The site on this WYL domain-containing protein from Thermoactinomycetaceae poses a problem of mixed chemistry. It is made mostly of beta strands, where greasy isoleucine, leucine and alanine side chains lie beside glutamines and glutamates. A binder has to cover the nonpolar surface while making up for any water it takes from the polar groups.

The target sequence is: MVDIVLQQAVRKNEPVEIIYMDNRAGAITQRQIRIYRMTAETVKAYCYERQAVRTFRRDHILAAQRGERRRGSRQ

The starting binder is a nanobody of 113 residues: DVQLQASGGGSVQAGGSLRLSCVASQNLSINVPAGWYRQVPGSQRERVALIYRDRIGYAGSVEGRFTISRDNAKNSIYLQMNNLKPEDSAVYYCRAWGSYSYWGQGTQVTVSS

All the structures and binding effects here come from computation rather than experiment. Numbering runs sequentially along each chain, not by an antibody scheme, and residues belong to the nanobody unless marked as the target's.

## Mutant 1: Tyr52Phe/Tyr100Thr

Tyr52Phe/Tyr100Thr, which removes a hydroxyl in the CDR2 loop and an aromatic ring in CDR3, is predicted to improve binding over the start. Tyr52 lies against target Ile28 and Leu62, whereas Phe52 meets target Leu62 and Ala63. Position 100 has no stable contact before or after.

The whole nanobody also shifts. Arg47 gains a hydrogen bond to target Thr29, though it nears the like-charged target Arg31, and Trp97 reaches target Ile18. Among the losses is the hydrogen bond from Arg95 to target Gln65. This mutant cannot tell us which swap helps, and both are carried forward.

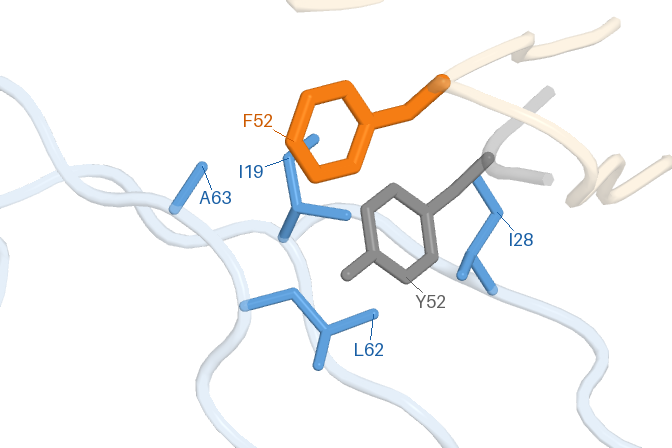
Tyr52Phe, with the old side chain in gray, the new one in orange, and target Ile19, Ile28, Leu62 and Ala63 in blue. Throughout, dashed lines are the polar contacts of just the one model drawn; only those that persist from model to model count as bonds in the text.

## Mutant 2: Trp97Met

In CDR3, Trp97Met scores below the best design so far. Tryptophan spreads across two target strands, covering Glu17 to Ile19 on one and Ala63 to Gln65 on the other. Methionine keeps much of that footprint but lets go of target Glu17 and Ile18. A thin, flexible chain probably covers this surface less well than a broad ring, and Trp97 stays.

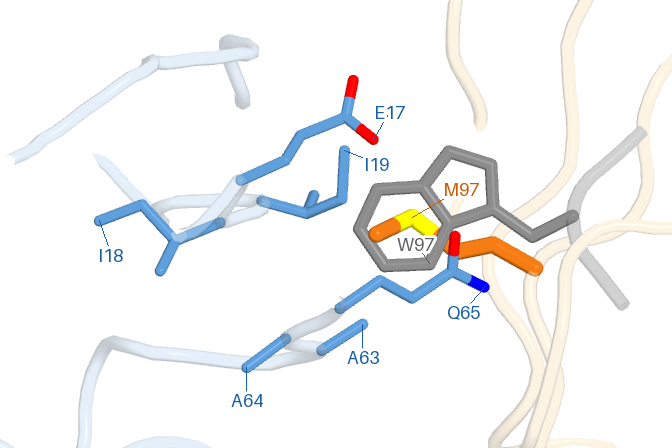
Trp97Met beside target Glu17 to Ile19 and Ala63 to Gln65.

## Mutant 3: Arg95Lys

Arg95Lys, at the base of CDR3, makes a better predicted binder and is kept. Both side chains form a salt bridge with target Glu17, so the contacts do not explain the gain. Lysine's compact charged tip may simply fit more easily than arginine's wide guanidinium group.

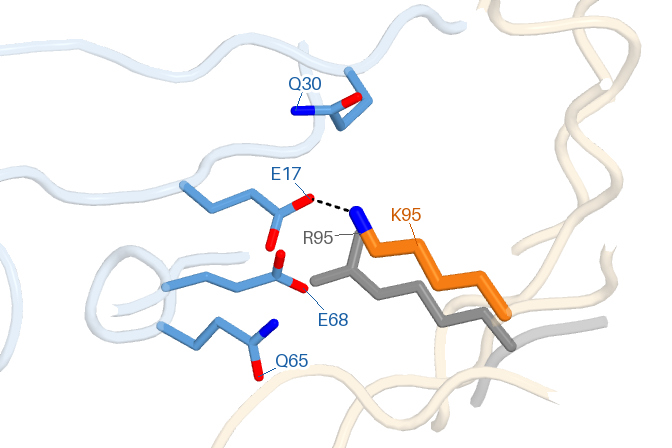
Arg95Lys with target Glu17, Gln30, Gln65 and Glu68.

## Mutant 4: Pro33Asp/Ile51Leu

The paired CDR1 and CDR2 swaps Pro33Asp/Ile51Leu are predicted to impair binding severely. Beforehand, Pro33 rests on target Ile19 and Ile51 only grazes target Ile28. Afterward, the nanobody cannot be placed reliably on the target. Putting a carboxylate against an isoleucine is a plausible cost, but the leucine could contribute too. Neither swap is kept.

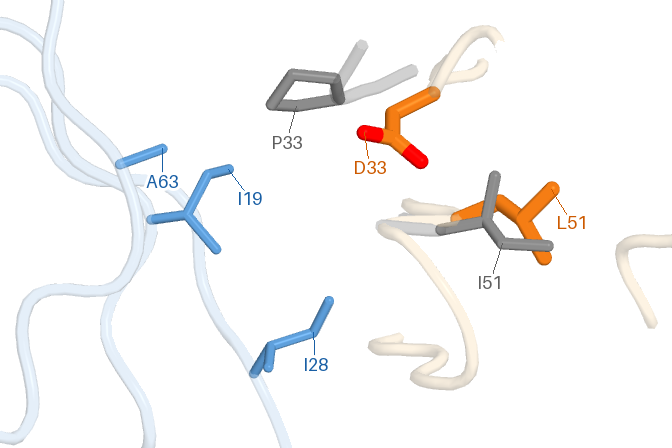
Pro33Asp/Ile51Leu with target Ile19, Ile28 and Ala63.

## Mutant 5: Ile56Trp

With Ile56Trp in CDR2, the nanobody is a poorer predicted binder. Ile56 holds target Ile28 through a hydrogen bond between their backbones. Tryptophan preserves this and adds a similar bond to target Gly26. Elsewhere, Arg47 and Trp97 settle against target Gln30, while framework Trp103 loses its hydrogen bond to target Glu68. Accommodating the large ring may cost more than the new contacts return, so the design keeps Ile56.

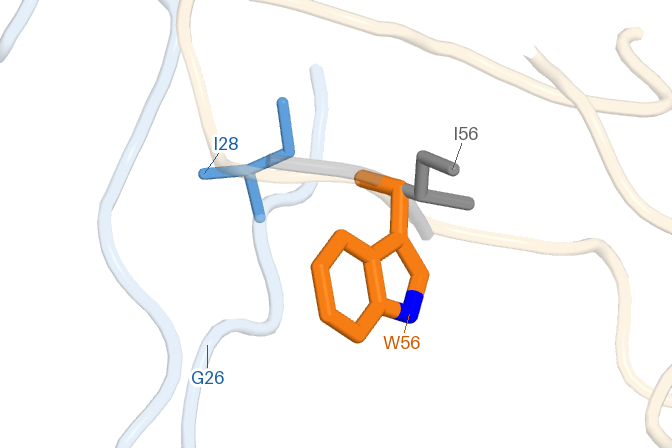
Ile56Trp next to target Gly26 and Ile28.

## Mutant 6: Trp97Arg

Trp97Arg puts a positive charge in CDR3 and scores far below the best design so far. The ring that spans the strands around target Ile19 and Ala63 is gone, and no trustworthy bound arrangement emerges. Although target Glu17 is close by, charge seems a poor substitute for a wide nonpolar face. As with methionine, tryptophan is preferred.

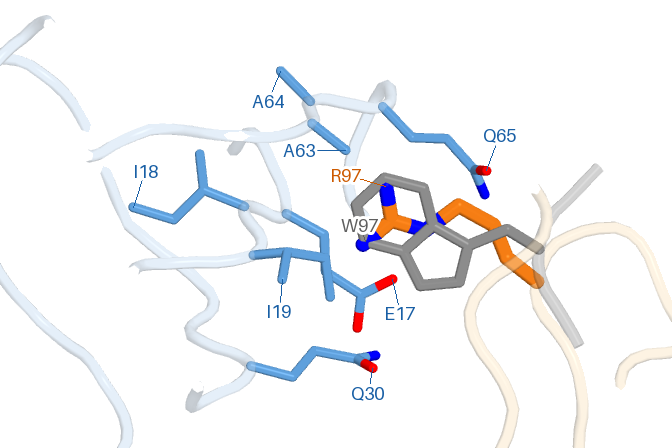
Trp97Arg among target Glu17 to Ile19, Gln30 and Ala63 to Gln65.

## Mutant 7: Leu50Pro/Ile51Leu

Changing two CDR2 neighbors, Leu50Pro/Ile51Leu, yields a much poorer predicted binder. Leu50 normally nestles against target Ile28, Thr29 and Gln30, with Ile51 at the fringe, and the mutant's position on the target is too uncertain to read. Proline has less reach than leucine and lacks a backbone NH, so it may spoil both the packing and the nanobody's own strand. However, Ile51Leu is also present in mutant 4 and cannot be cleared of blame. Both swaps are dropped.

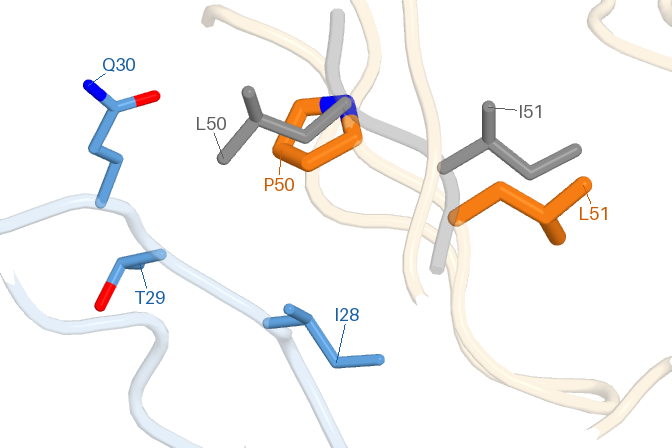
Leu50Pro/Ile51Leu alongside target Ile28, Thr29 and Gln30.

## Mutant 8: Lys95Asn

Lys95Asn, a shorter and neutral side chain in CDR3, is predicted to impair binding. The salt bridge to target Glu17 disappears, and asparagine finds no lasting partner. Arg47 picks up a salt bridge to target Glu49 but loses its hydrogen bond to target Thr29, and Trp103 loses its bond to target Glu68. Position 95 appears to benefit from a positive charge that can reach the glutamate, and lysine remains.

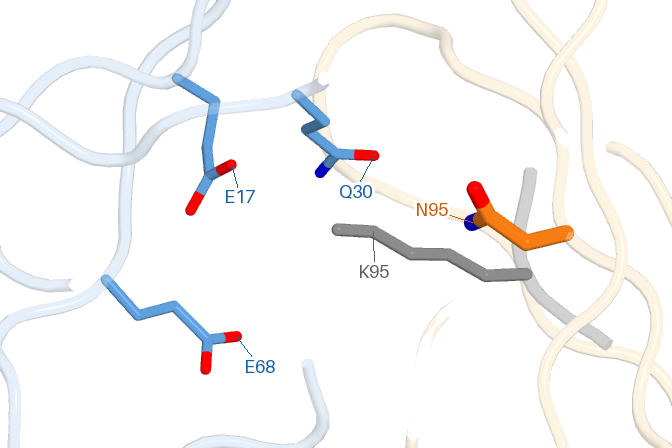
Lys95Asn with target Glu17, Gln30 and Glu68.

## Mutant 9: Phe52Tyr

Restoring the CDR2 hydroxyl with Phe52Tyr leaves predicted binding about the same. Either ring sits against target Leu62 and Ala63, so the hydroxyl seems to matter little. This hints that the gain in mutant 1 owes more to Tyr100Thr, although position 95 has changed in the meantime. Phe52 is retained.

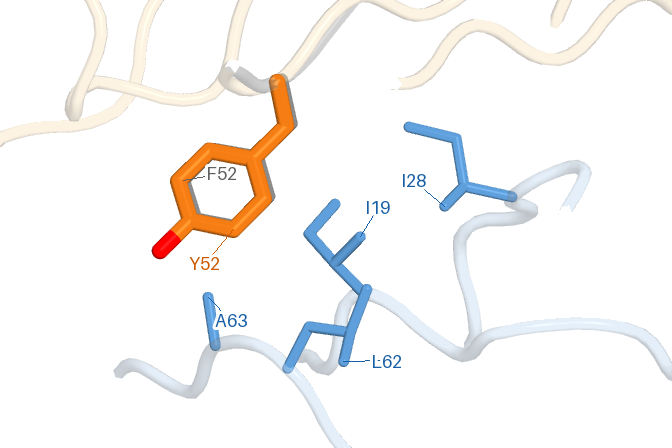
Phe52Tyr near target Ile19, Ile28, Leu62 and Ala63.

## Mutant 10: Gly98Pro

Gly98Pro stiffens CDR3, and the mutant scores far below the best design so far. Glycine only brushes target Gln65, and proline makes no steady contact. The larger changes lie elsewhere: Trp97 comes away from target Ile18 and Ala63, and framework Tyr37 loses its hydrogen bond to target Gln30. Proline probably disfavors the loop shape that seats the tryptophan, and it is not adopted.

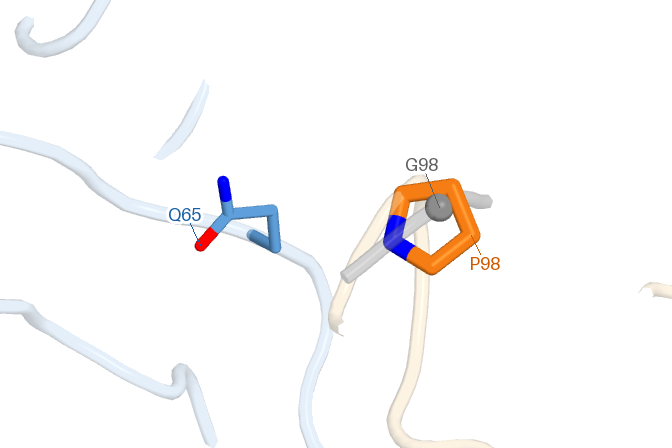
Gly98Pro beside target Gln65.

## Mutant 11: Leu50Phe

The CDR2 swap Leu50Phe is predicted to impair binding greatly. Leucine fits against target Ile28, Thr29 and Gln30, but with phenylalanine there is no dependable model of the complex. Both residues are hydrophobic, which suggests that shape is the issue and that a rigid ring is too large for the space. Leu50 stays.

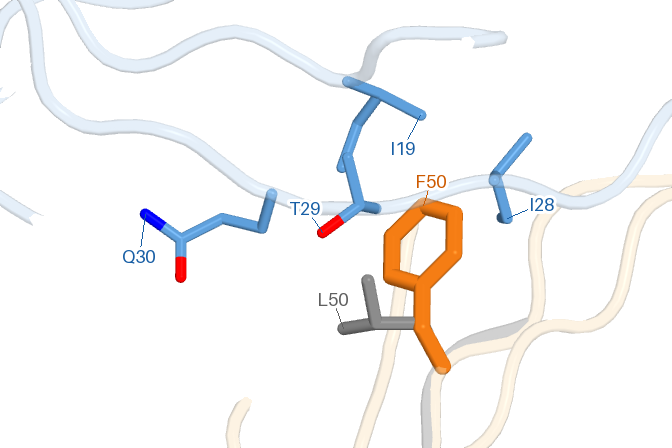
Leu50Phe laid onto the earlier design's pose, with target Ile19, Ile28, Thr29 and Gln30.

## Mutant 12: Ser101Lys

Ser101Lys, in CDR3, scores about level with the best design so far. Serine hydrogen bonds to target Gln65 and Glu68, while lysine holds on to neither, despite a charge that might suit the glutamate. The salt bridge from Lys95 to target Glu17 and some framework hydrogen bonds also go. In exchange, Arg47 bonds to the backbone of target Gln30 and Leu50 reaches target Ile19. Gains and losses apparently cancel, and Ser101 is kept.

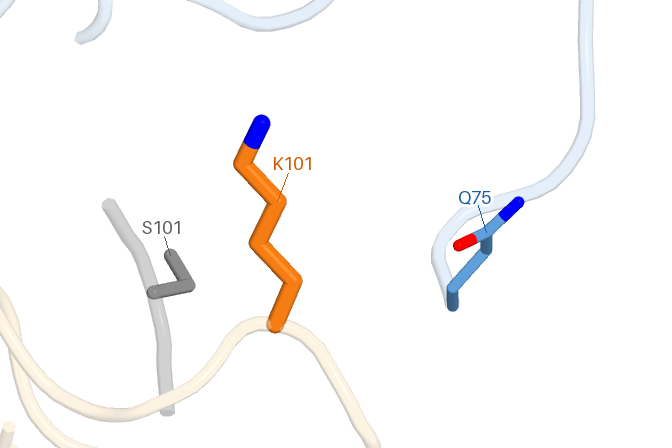
Ser101Lys with target Gln75, the old binder laid onto the new pose.

## Mutant 13: Ile56Thr/Thr100Arg

With Ile56Thr/Thr100Arg, in CDR2 and CDR3, predicted binding hardly moves. Threonine at 56 maintains the backbone hydrogen bond to target Ile28 and, unlike tryptophan, adds no bulk. Arginine at 100 just skims target Gln65, as threonine does. Neither position seems to rely on a specific side-chain contact, and the best design so far is unchanged.

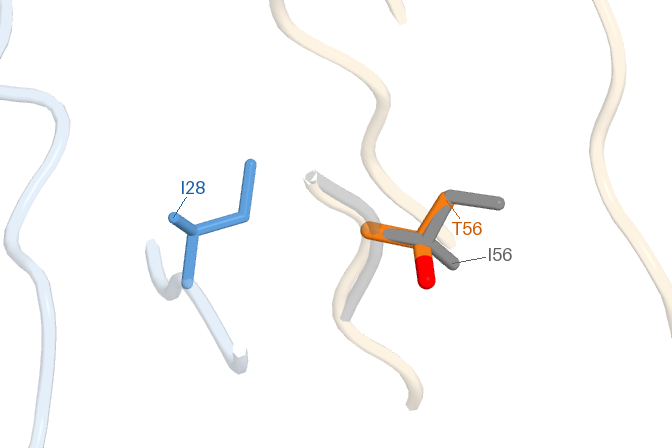
Ile56Thr next to target Ile28.

## Mutant 14: Pro33Leu/Ser101His

Pro33Leu/Ser101His enlarges residues in CDR1 and CDR3 and is a far poorer predicted binder. Leu33 keeps proline's contact with target Ile19 and adds target Leu62. His101 still bonds to target Gln65 but gives up target Glu68. The nanobody shifts, drawing Leu50 off target Thr29 and Gln30 and onto target Ile19, and breaking the bond from Arg47 to target Thr29. Extra bulk at either position could be responsible, and both swaps are discarded.

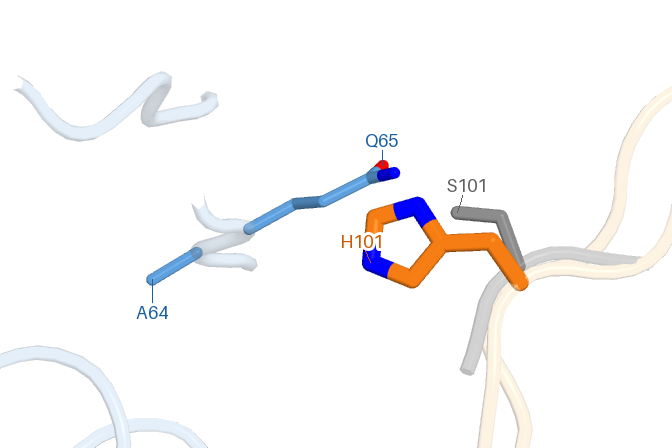
Ser101His with target Ala64 and Gln65, the old binder laid onto the new pose.

## Mutant 15: Gly98Asp

Adding an acid to CDR3 through Gly98Asp is predicted to impair binding sharply. Aspartate, like glycine, makes only glancing contact with target Gln65, and Trp103 loses its hydrogen bond to target Glu68. That seems too little to explain so large a drop. Since proline also fares badly here, the loop may need glycine's small size or backbone freedom. Gly98 remains.

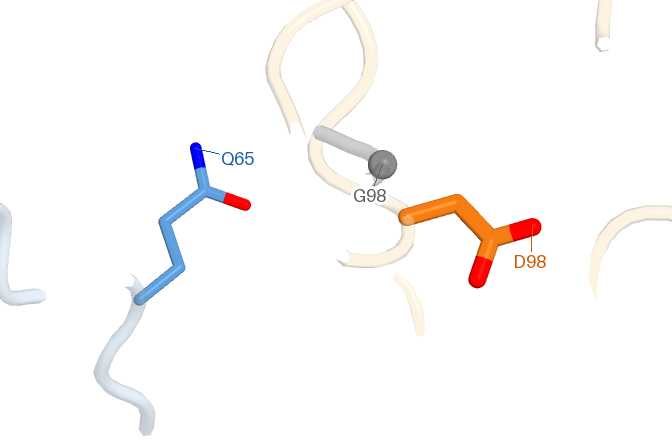
Gly98Asp beside target Gln65.

## Mutant 16: Gly57Pro

Gly57Pro, in CDR2, scores far below the best design so far and is set aside. Gly57 scarcely meets target Ile28, yet with proline the complex cannot be modelled with confidence. The likely reason is next door, where Ile56 pairs its backbone with that same target residue. Proline's ring could distort or crowd this stretch.

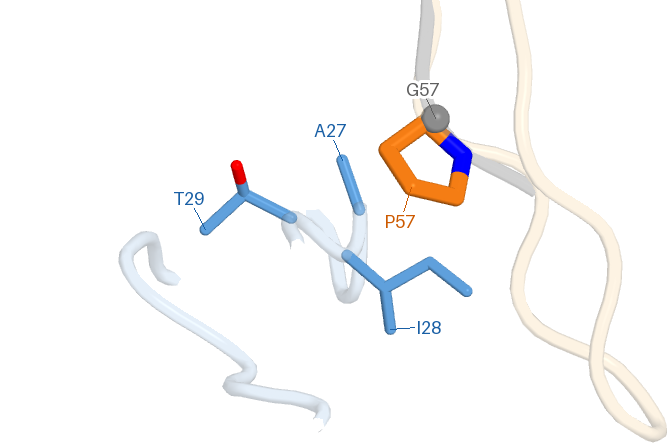
Gly57Pro laid onto the earlier design's pose, with target Ala27, Ile28 and Thr29.

## Mutant 17: Ser99Gly

Removing a CDR3 side chain with Ser99Gly gives a better predicted binder. Serine has no persistent contact, whereas the backbone of Gly99 hydrogen bonds to target Gln65, and the backbone of Thr100 now does so too. Glycine probably lets the loop turn its peptide groups toward the glutamine. The swap is kept.

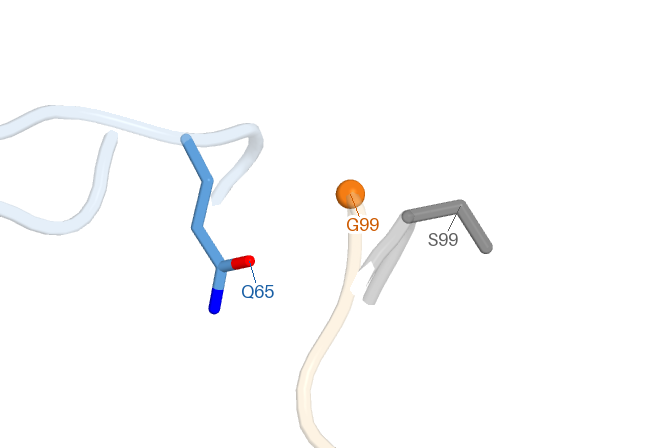
Ser99Gly beside target Gln65.

## What this target wants

The best design overall is mutant 17, which carries Tyr52Phe/Arg95Lys/Ser99Gly/Tyr100Thr. It is a far better predicted binder than the start, and its interface is modelled with confidence.

Its sequence is: DVQLQASGGGSVQAGGSLRLSCVASQNLSINVPAGWYRQVPGSQRERVALIFRDRIGYAGSVEGRFTISRDNAKNSIYLQMNNLKPEDSAVYYCKAWGGTSYWGQGTQVTVSS

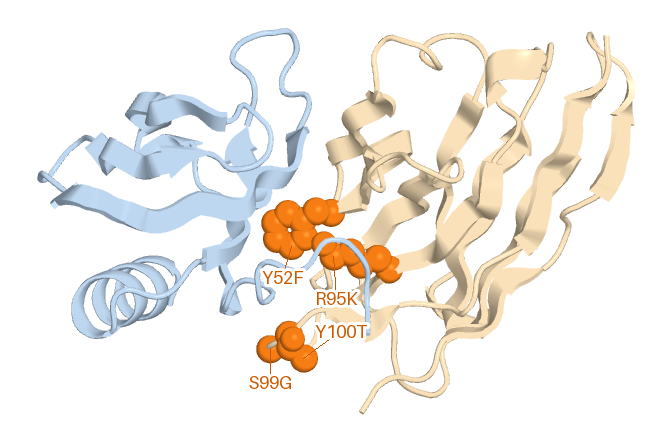
The final complex, with the target in pale blue, the nanobody in pale orange and the side chains that differ from the start as orange spheres.

The predictions favor nonpolar side chains of particular shapes: a broad tryptophan at 97 across the strands bearing target Ile19 and Ala63, and a leucine at 50 against target Ile28 to Gln30. Either phenylalanine or tyrosine serves at 52, over target Leu62 and Ala63. Pro33 on target Ile19 looks worth keeping, though it is only ever changed alongside another residue.

Around this center, they favor a lysine at 95 for target Glu17, and glycines at 98 and 99 in a loop that offers its backbone to target Gln65. The backbone of residue 56 pairs with target Ile28, with isoleucine or threonine doing about equally well. Ser101 bonds to target Glu17, Gln65 and Glu68, although lysine is tolerated there in an earlier design. Framework Tyr37, Arg47 and Trp103 add hydrogen bonds to target Gln30, Thr29 and Glu68 respectively, but their importance is untested.

The predictions argue against large rings at 50 and 56, methionine or arginine at 97, a short neutral residue at 95, aspartate at 98, and proline at 57, 98 and probably 50. Against this target, a residue that makes almost no contact can still matter greatly, most likely by shaping the backbone that positions its neighbors.